Changing a minibinder against a Flavobacteriaceae helix-turn-helix protein

The target is a helix-turn-helix protein from Flavobacteriaceae.

Target sequence: MTDTTIEKLLATIGKRIQKHRLEIGLQPEDIAEMTGLTAPTIRNIENGKETYFSNFIAVCLAINIHPKEVLDISISIKPLFELSLPRKEKTRLTPRIDSFLETDFFNIERTANDVVEELAAIYKIQTKTSVVSVILKRKVEESALKIRKKGRLNFYKKK

Starting binder sequence: MSERERRRRELERELREARRNFQEFGDFFNYLEDQGGSEQLIRIVIAFIEHYFARIQATRAALEEL

Predicted complex (target, then binder):
């Protein structure tokens, strides 16, 4: 699911950048000069090769387009789940999940669904496991949690 | 330089690159959490974050086998 999808997304992103560059009459060399990147790097980005997100941002700024415009790619999903970050300002998830790290909650192994249920119970927040999972994985990379995979489930525990 | 040492250096580079992009896309996710984003955009950003996390885990595993 992930590698083929990412390759298609990168290809679409590259084509959008190239189209915008051509519309404003710039060469890859012009963008390289403006960004401090190399012309081969610019051409690679346009051809759908992976790059650092910061390089992508710099190119977007050089061609005067917001990164979110380039990344907002229409995909067909069926059935459509509501994937929501909190739509209200009061529903930021990261600080709430951080509060659980301050308690005994993560002293035993927890799944992303366990966290979804706790957010609902404590903070009355409705969210999805896909959103929570990203936050937990960031906590793993920050060394606040450790992760154990068993089958299709990830289990998180305080490090 | 041996083949094992060349492989180790390649994996270490892959790990650094994957960790950097995981962090940078994660920072953009935080930005969207604060500023809002379409459901479509958020789904795309999550897909990139998941991709780089999987690469980090796979690369760490490969390094441990050397």
């Amino acid at each position: 699911m992930t590698d083929t999808t990412i390759e298609k997304l990168l290809a679409t992103i590259g084509k959008r950048i190239q189209k915008h560059r051509l519309e404003i009459g710039l060469q890859p060399e012009d963008i390289a000069e403006m960004t401090g990147l190399t012309a081969p790097t610019i051409r690679n980005i346009e051809n759908g090769k992976e790059t650092y997100f910061s390089n992508f941002i710099a190119v977007c700024l050089a061609i005067n387009i917001h990164p979110k415009e380039v990344l907002d790619i229409s995909i067909s999903i069926k059935p459509l789940f509501e994937l929501s970050l909190p739509r209200k300002e009061k529903t930021r998830l990261t600080p709430r999940i951080d509060s659980f790290l301050e308690t005994d909650f993560f002293n035993i192994e927890r799944t992303a669904n366990d966290v979804v249920e706790e957010l609902a119970a404590i903070y009355k927040i409705q969210t999805k496991t896909s959103v929570v999972s990203v936050i937990l994985k960031r906590k793993v990379e920050e060394s606040a949690l450790k992760i154990r995979k068993k089958g299709r489930l990830n289990f998180y525990k305080k490090k | 330089m041996s083949e094992r040492e060349r492989r180790r250096r390649e994996l270490e580079r892959e790990l650094r690159e994957a960790r950097r992009n995981f962090q940078e896309f994660g920072d953009f996710f935080n930005y969207l959490e604060d500023q809002g984003g379409s459901e479509q955009l958020i789904r795309i950003v999550i897909a990139f974050i998941e991709h780089y996390f999987a690469r980090i885990q796979a690369t760490r595993a490969a390094l441990e086998e050397l």

Every structure and binding outcome described here is a computational prediction, not a measurement.

The first variant, F29V in the binder's first helix, leaves computed binding about level with the parent, meaning the best design so far. F29 rests against target L85 and V134, whereas the smaller valine has no steady partner. The ring seems dispensable here, and the starting design remains the parent.

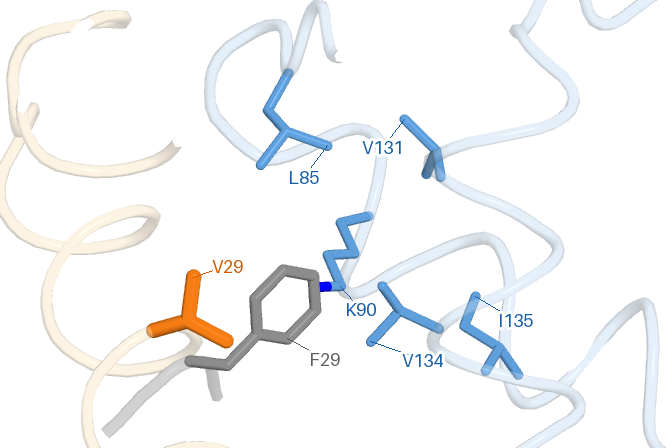
F29V near target L85, V131 and V134, with the old side chain gray, the new one orange and target residues blue. Throughout, dashed lines are the polar contacts of just the one model drawn; only those that persist from model to model count as bonds in the text.

With F28Y+F48L, computed binding goes down. In the parent, F28 in the first helix lies against target F53 and L71, and F48 in the second against target I6, L9, L10 and I13. The variant cannot be placed reliably on the target. An added hydroxyl or a lost ring could each disturb these greasy patches.

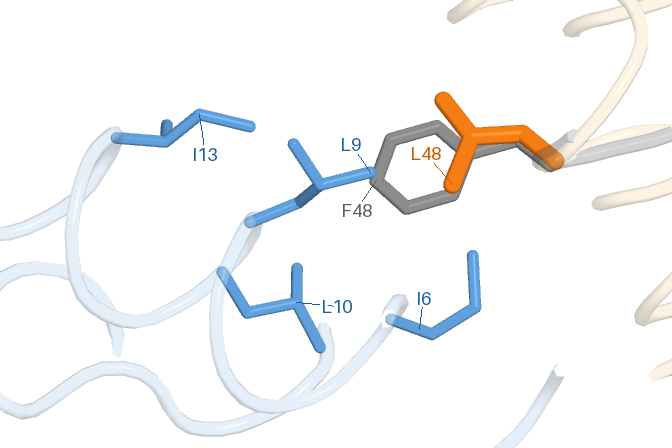
F48L overlaid on the parent's pose, beside target I6, L9, L10 and I13.

F22Y+F48Y sends computed binding sharply down, again without a dependable pose. F22, in the first helix, normally lies along target K137, R138 and E141. A hydroxyl at binder position 48 could be costly to bury among hydrocarbon side chains, but either change may be responsible.

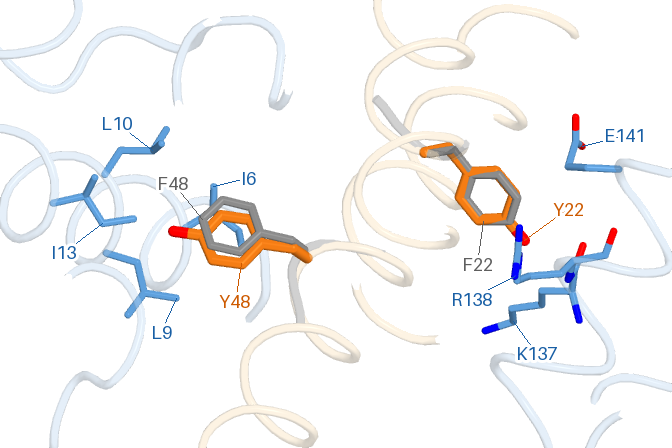
F22Y+F48Y overlaid on the parent's pose, with target I6, L9, L10, I13, K137, R138 and E141.

A54D makes little difference to computed binding. Neither side chain at this second-helix position holds a contact with the target, which probably explains why the charge is tolerated.

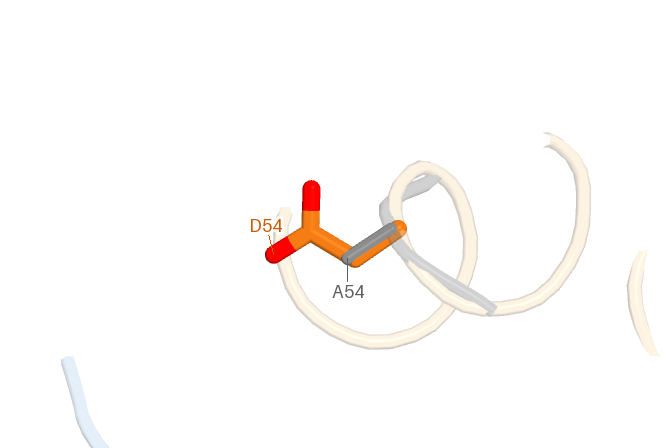
A54D, with no target residue near enough to draw.

Computed binding goes down with F28M+L32I+I56P, and the binding mode becomes uncertain. Methionine replaces the ring against target F53 and L71, while L32 only grazes target L85 to begin with. Proline, replacing I56 beside target E141, may distort the second helix because it cannot donate a backbone hydrogen bond.

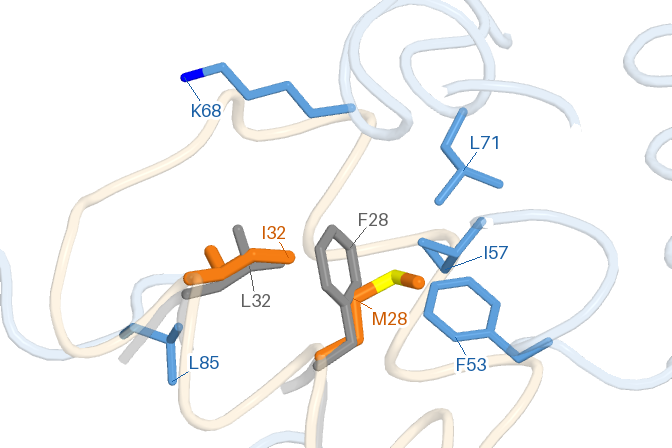
F28M+L32I overlaid on the parent's pose, near target F53, L71 and L85.

After E33Q, computed binding is essentially unchanged. E33, late in the first helix, touches target L85 and R92 and hydrogen-bonds to target L93 and T94. Glutamine gives all this up and merely brushes target V131, so that elaborate network appears to add little.

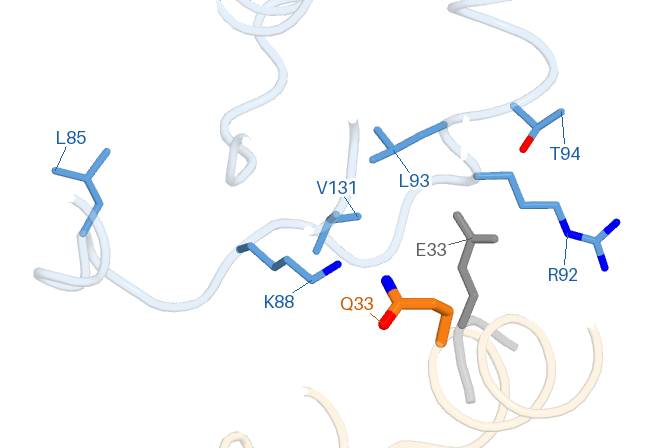
E33Q with target L85, R92, L93, T94 and V131.

I56T also holds computed binding steady. The smaller threonine hardly reaches target E141, which isoleucine leans on, suggesting that this contact is minor.

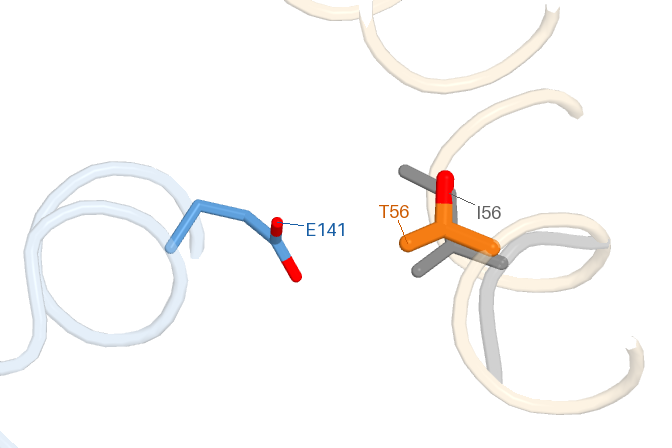
I56T beside target E141.

For E17H, in the first helix, computed binding stays about the same. Histidine keeps glutamate's contact with target Y52 and adds a hydrogen bond to target E50. Meanwhile binder H51 loses its own bond to that residue, so the gain may be offset.

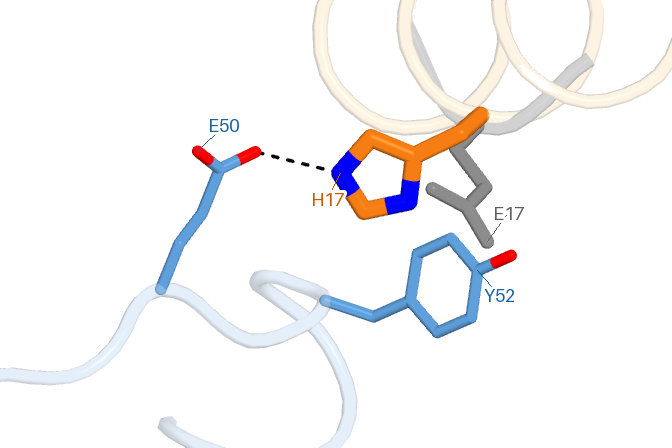
E17H beside target E50 and Y52.

E33D+I42Y+H51I brings computed binding down and leaves no trustworthy pose. Aspartate shortens the side chain at binder position 33, and tyrosine adds bulk where I42 meets target L85. Isoleucine cannot make the hydrogen bonds of H51 to target D3 and E50. Since E33Q is tolerated, the two second-helix changes are likelier suspects, though neither is isolated.

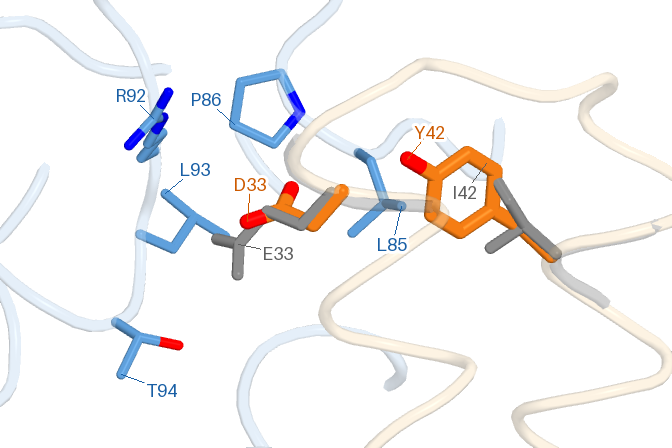
E33D+I42Y overlaid on the parent's pose, near target L85, R92, L93 and T94.

Computed binding barely moves with Q40S, near the start of the second helix. Serine keeps a hydrogen bond to target D72 but loses glutamine's contact with target S74. A short polar side chain seems sufficient.

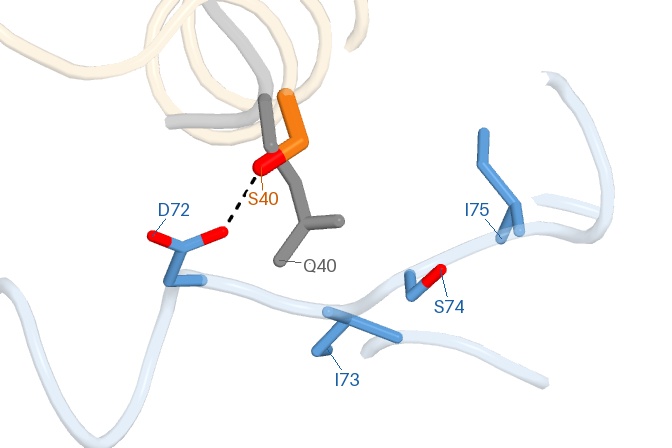
Q40S with target D72, I73, S74 and I75.

Under F28M+R43T+I46L, computed binding goes down, and the model finds no convincing placement. The F28 ring is gone again, threonine shortens the side chain that reaches target L83, and leucine reshapes the contact of I46 with target V131 and V134. Their effects cannot be separated, and the starting design is still the parent.

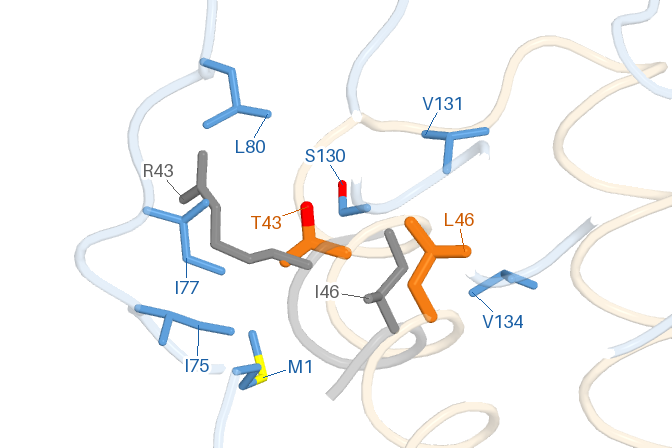
R43T+I46L near target L80, S130, V131 and V134.

L41Q drives computed binding strongly up. Leucine, early in the second helix, sits against target K68 and L71. Glutamine stays against K68, touches target D72 and hydrogen-bonds to the K68 backbone. Nearby, binder F28 gains contact with target P67 and binder Y31 bonds to target H66. The amide probably suits this polar edge by satisfying a backbone group that leucine cannot. This variant becomes the parent.

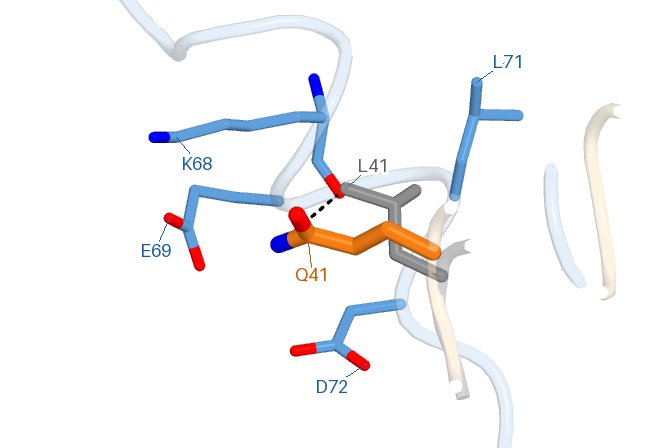
L41Q with target K68, E69, L71 and D72.

With E17L+E24G+E50N, computed binding goes up. Leucine at binder position 17 lies against target E50 as well as Y52. Glycine at position 24 gives up glutamate's hydrogen bonds to the backbone of target F53 and S54, while binder N21 now also rests on F53. In the second helix, binder N50 trades a salt bridge with target K137 for a hydrogen bond. Shedding acidic groups may lower the cost of stripping water from the interface, but no single change can be credited. All three pass into the new parent.

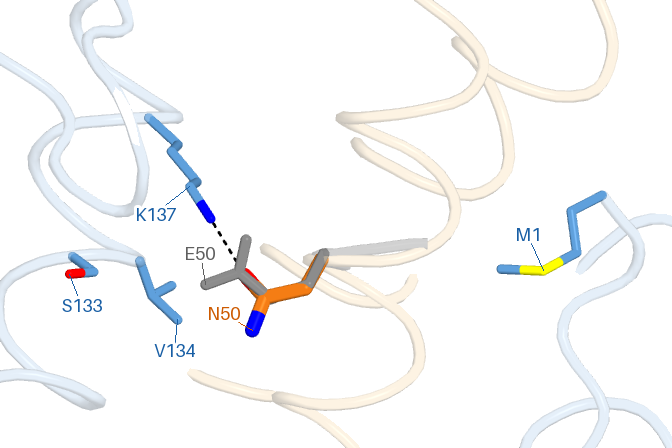
E50N with target S133, V134 and K137.

G24V+F28D takes computed binding a long way down, with no reliable pose. The parent's F28 is nestled among target F53, H66, P67, K68 and L71, and aspartate would put a charge on that largely nonpolar surface. Valine may also crowd target F53, which glycine just brushes.

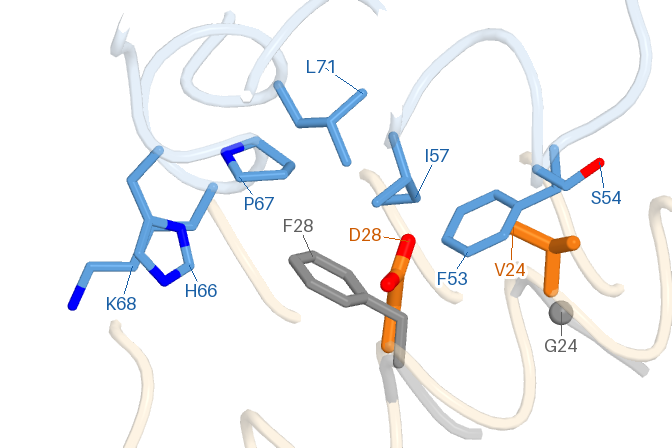
G24V+F28D overlaid on the parent's pose, near target F53, S54, H66, P67, K68 and L71.

Computed binding goes down steeply for F28Y+I44F+N50S. Binder Y28 retains target K68 and L71 but loses F53, H66 and P67. In the second helix, F44 adds target I13 to isoleucine's partners L9, L71, I73 and I75, and binder S50 loses the hydrogen bond to target K137. The larger side chains may be shifting the fit, although the serine could matter too. The parent stays as it is.

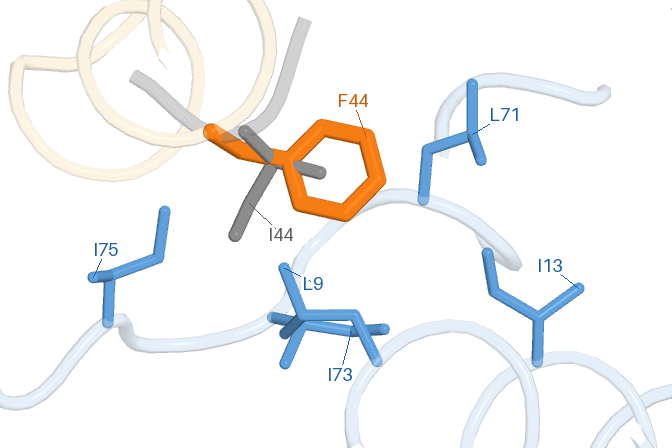
I44F among target L9, I13, L71, I73 and I75.

E33M+Q40N moves computed binding up. In this parent, E33 has no steady partner, whereas M33 lies against target K90 and its backbone hydrogen-bonds to target R87. Methionine may suit the hydrocarbon stretch of that lysine. Binder N40 loses glutamine's hydrogen bonds to target D72 and only skims D72, I73 and S74. The contacts do not settle which change helps, and both are kept.

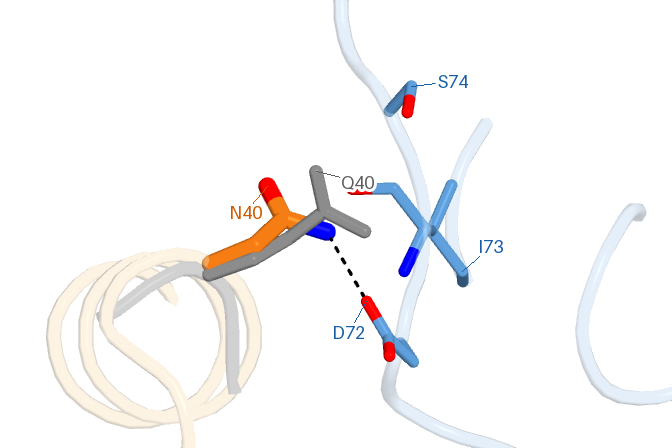
Q40N beside target D72, I73 and S74.

This last variant is the best overall. It carries E17L+E24G+E33M+Q40N+L41Q+E50N, its modelled interface is confident, and its computed binding is far above that of the starting design.

Final binder sequence: MSERERRRRELERELRLARRNFQGFGDFFNYLMDQGGSENQIRIVIAFINHYFARIQATRAALEEL

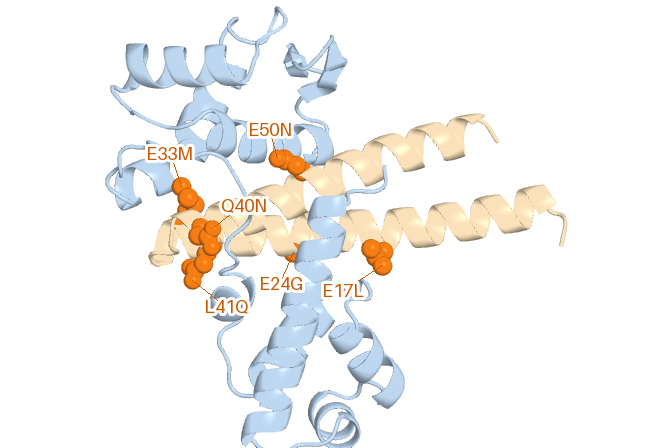
The whole final complex, with the target pale blue, the binder pale orange and side chains that differ from the start as orange spheres.

The predictions favor a hydrophobic core with well-placed polar groups at its edge. Binder F28 covers the patch around target F53 and L71, while binder I44 and F48 cover the one around target L9. Computed binding goes down in every variant that replaces one of these, though always alongside other changes. The clearest single preference is glutamine at binder position 41, reaching the backbone of target K68.

On the target's other contact surface, the favored design keeps binder F22 and F53 along target K137 and E141, binder I46 and I49 on target V134, and salt bridges from binder R19, D27 and R60 to target R138 or E141. Most of these are never varied. The predictions also favor uncharged residues at binder positions 17, 24 and 50 as a set, and M33 paired with N40. Positions 29, 54 and 56 each tolerate a lone substitution. Avoid hydroxyls, charges or size changes in the hydrophobic core, and proline within a helix, and do not assume that extra contacts will raise computed binding.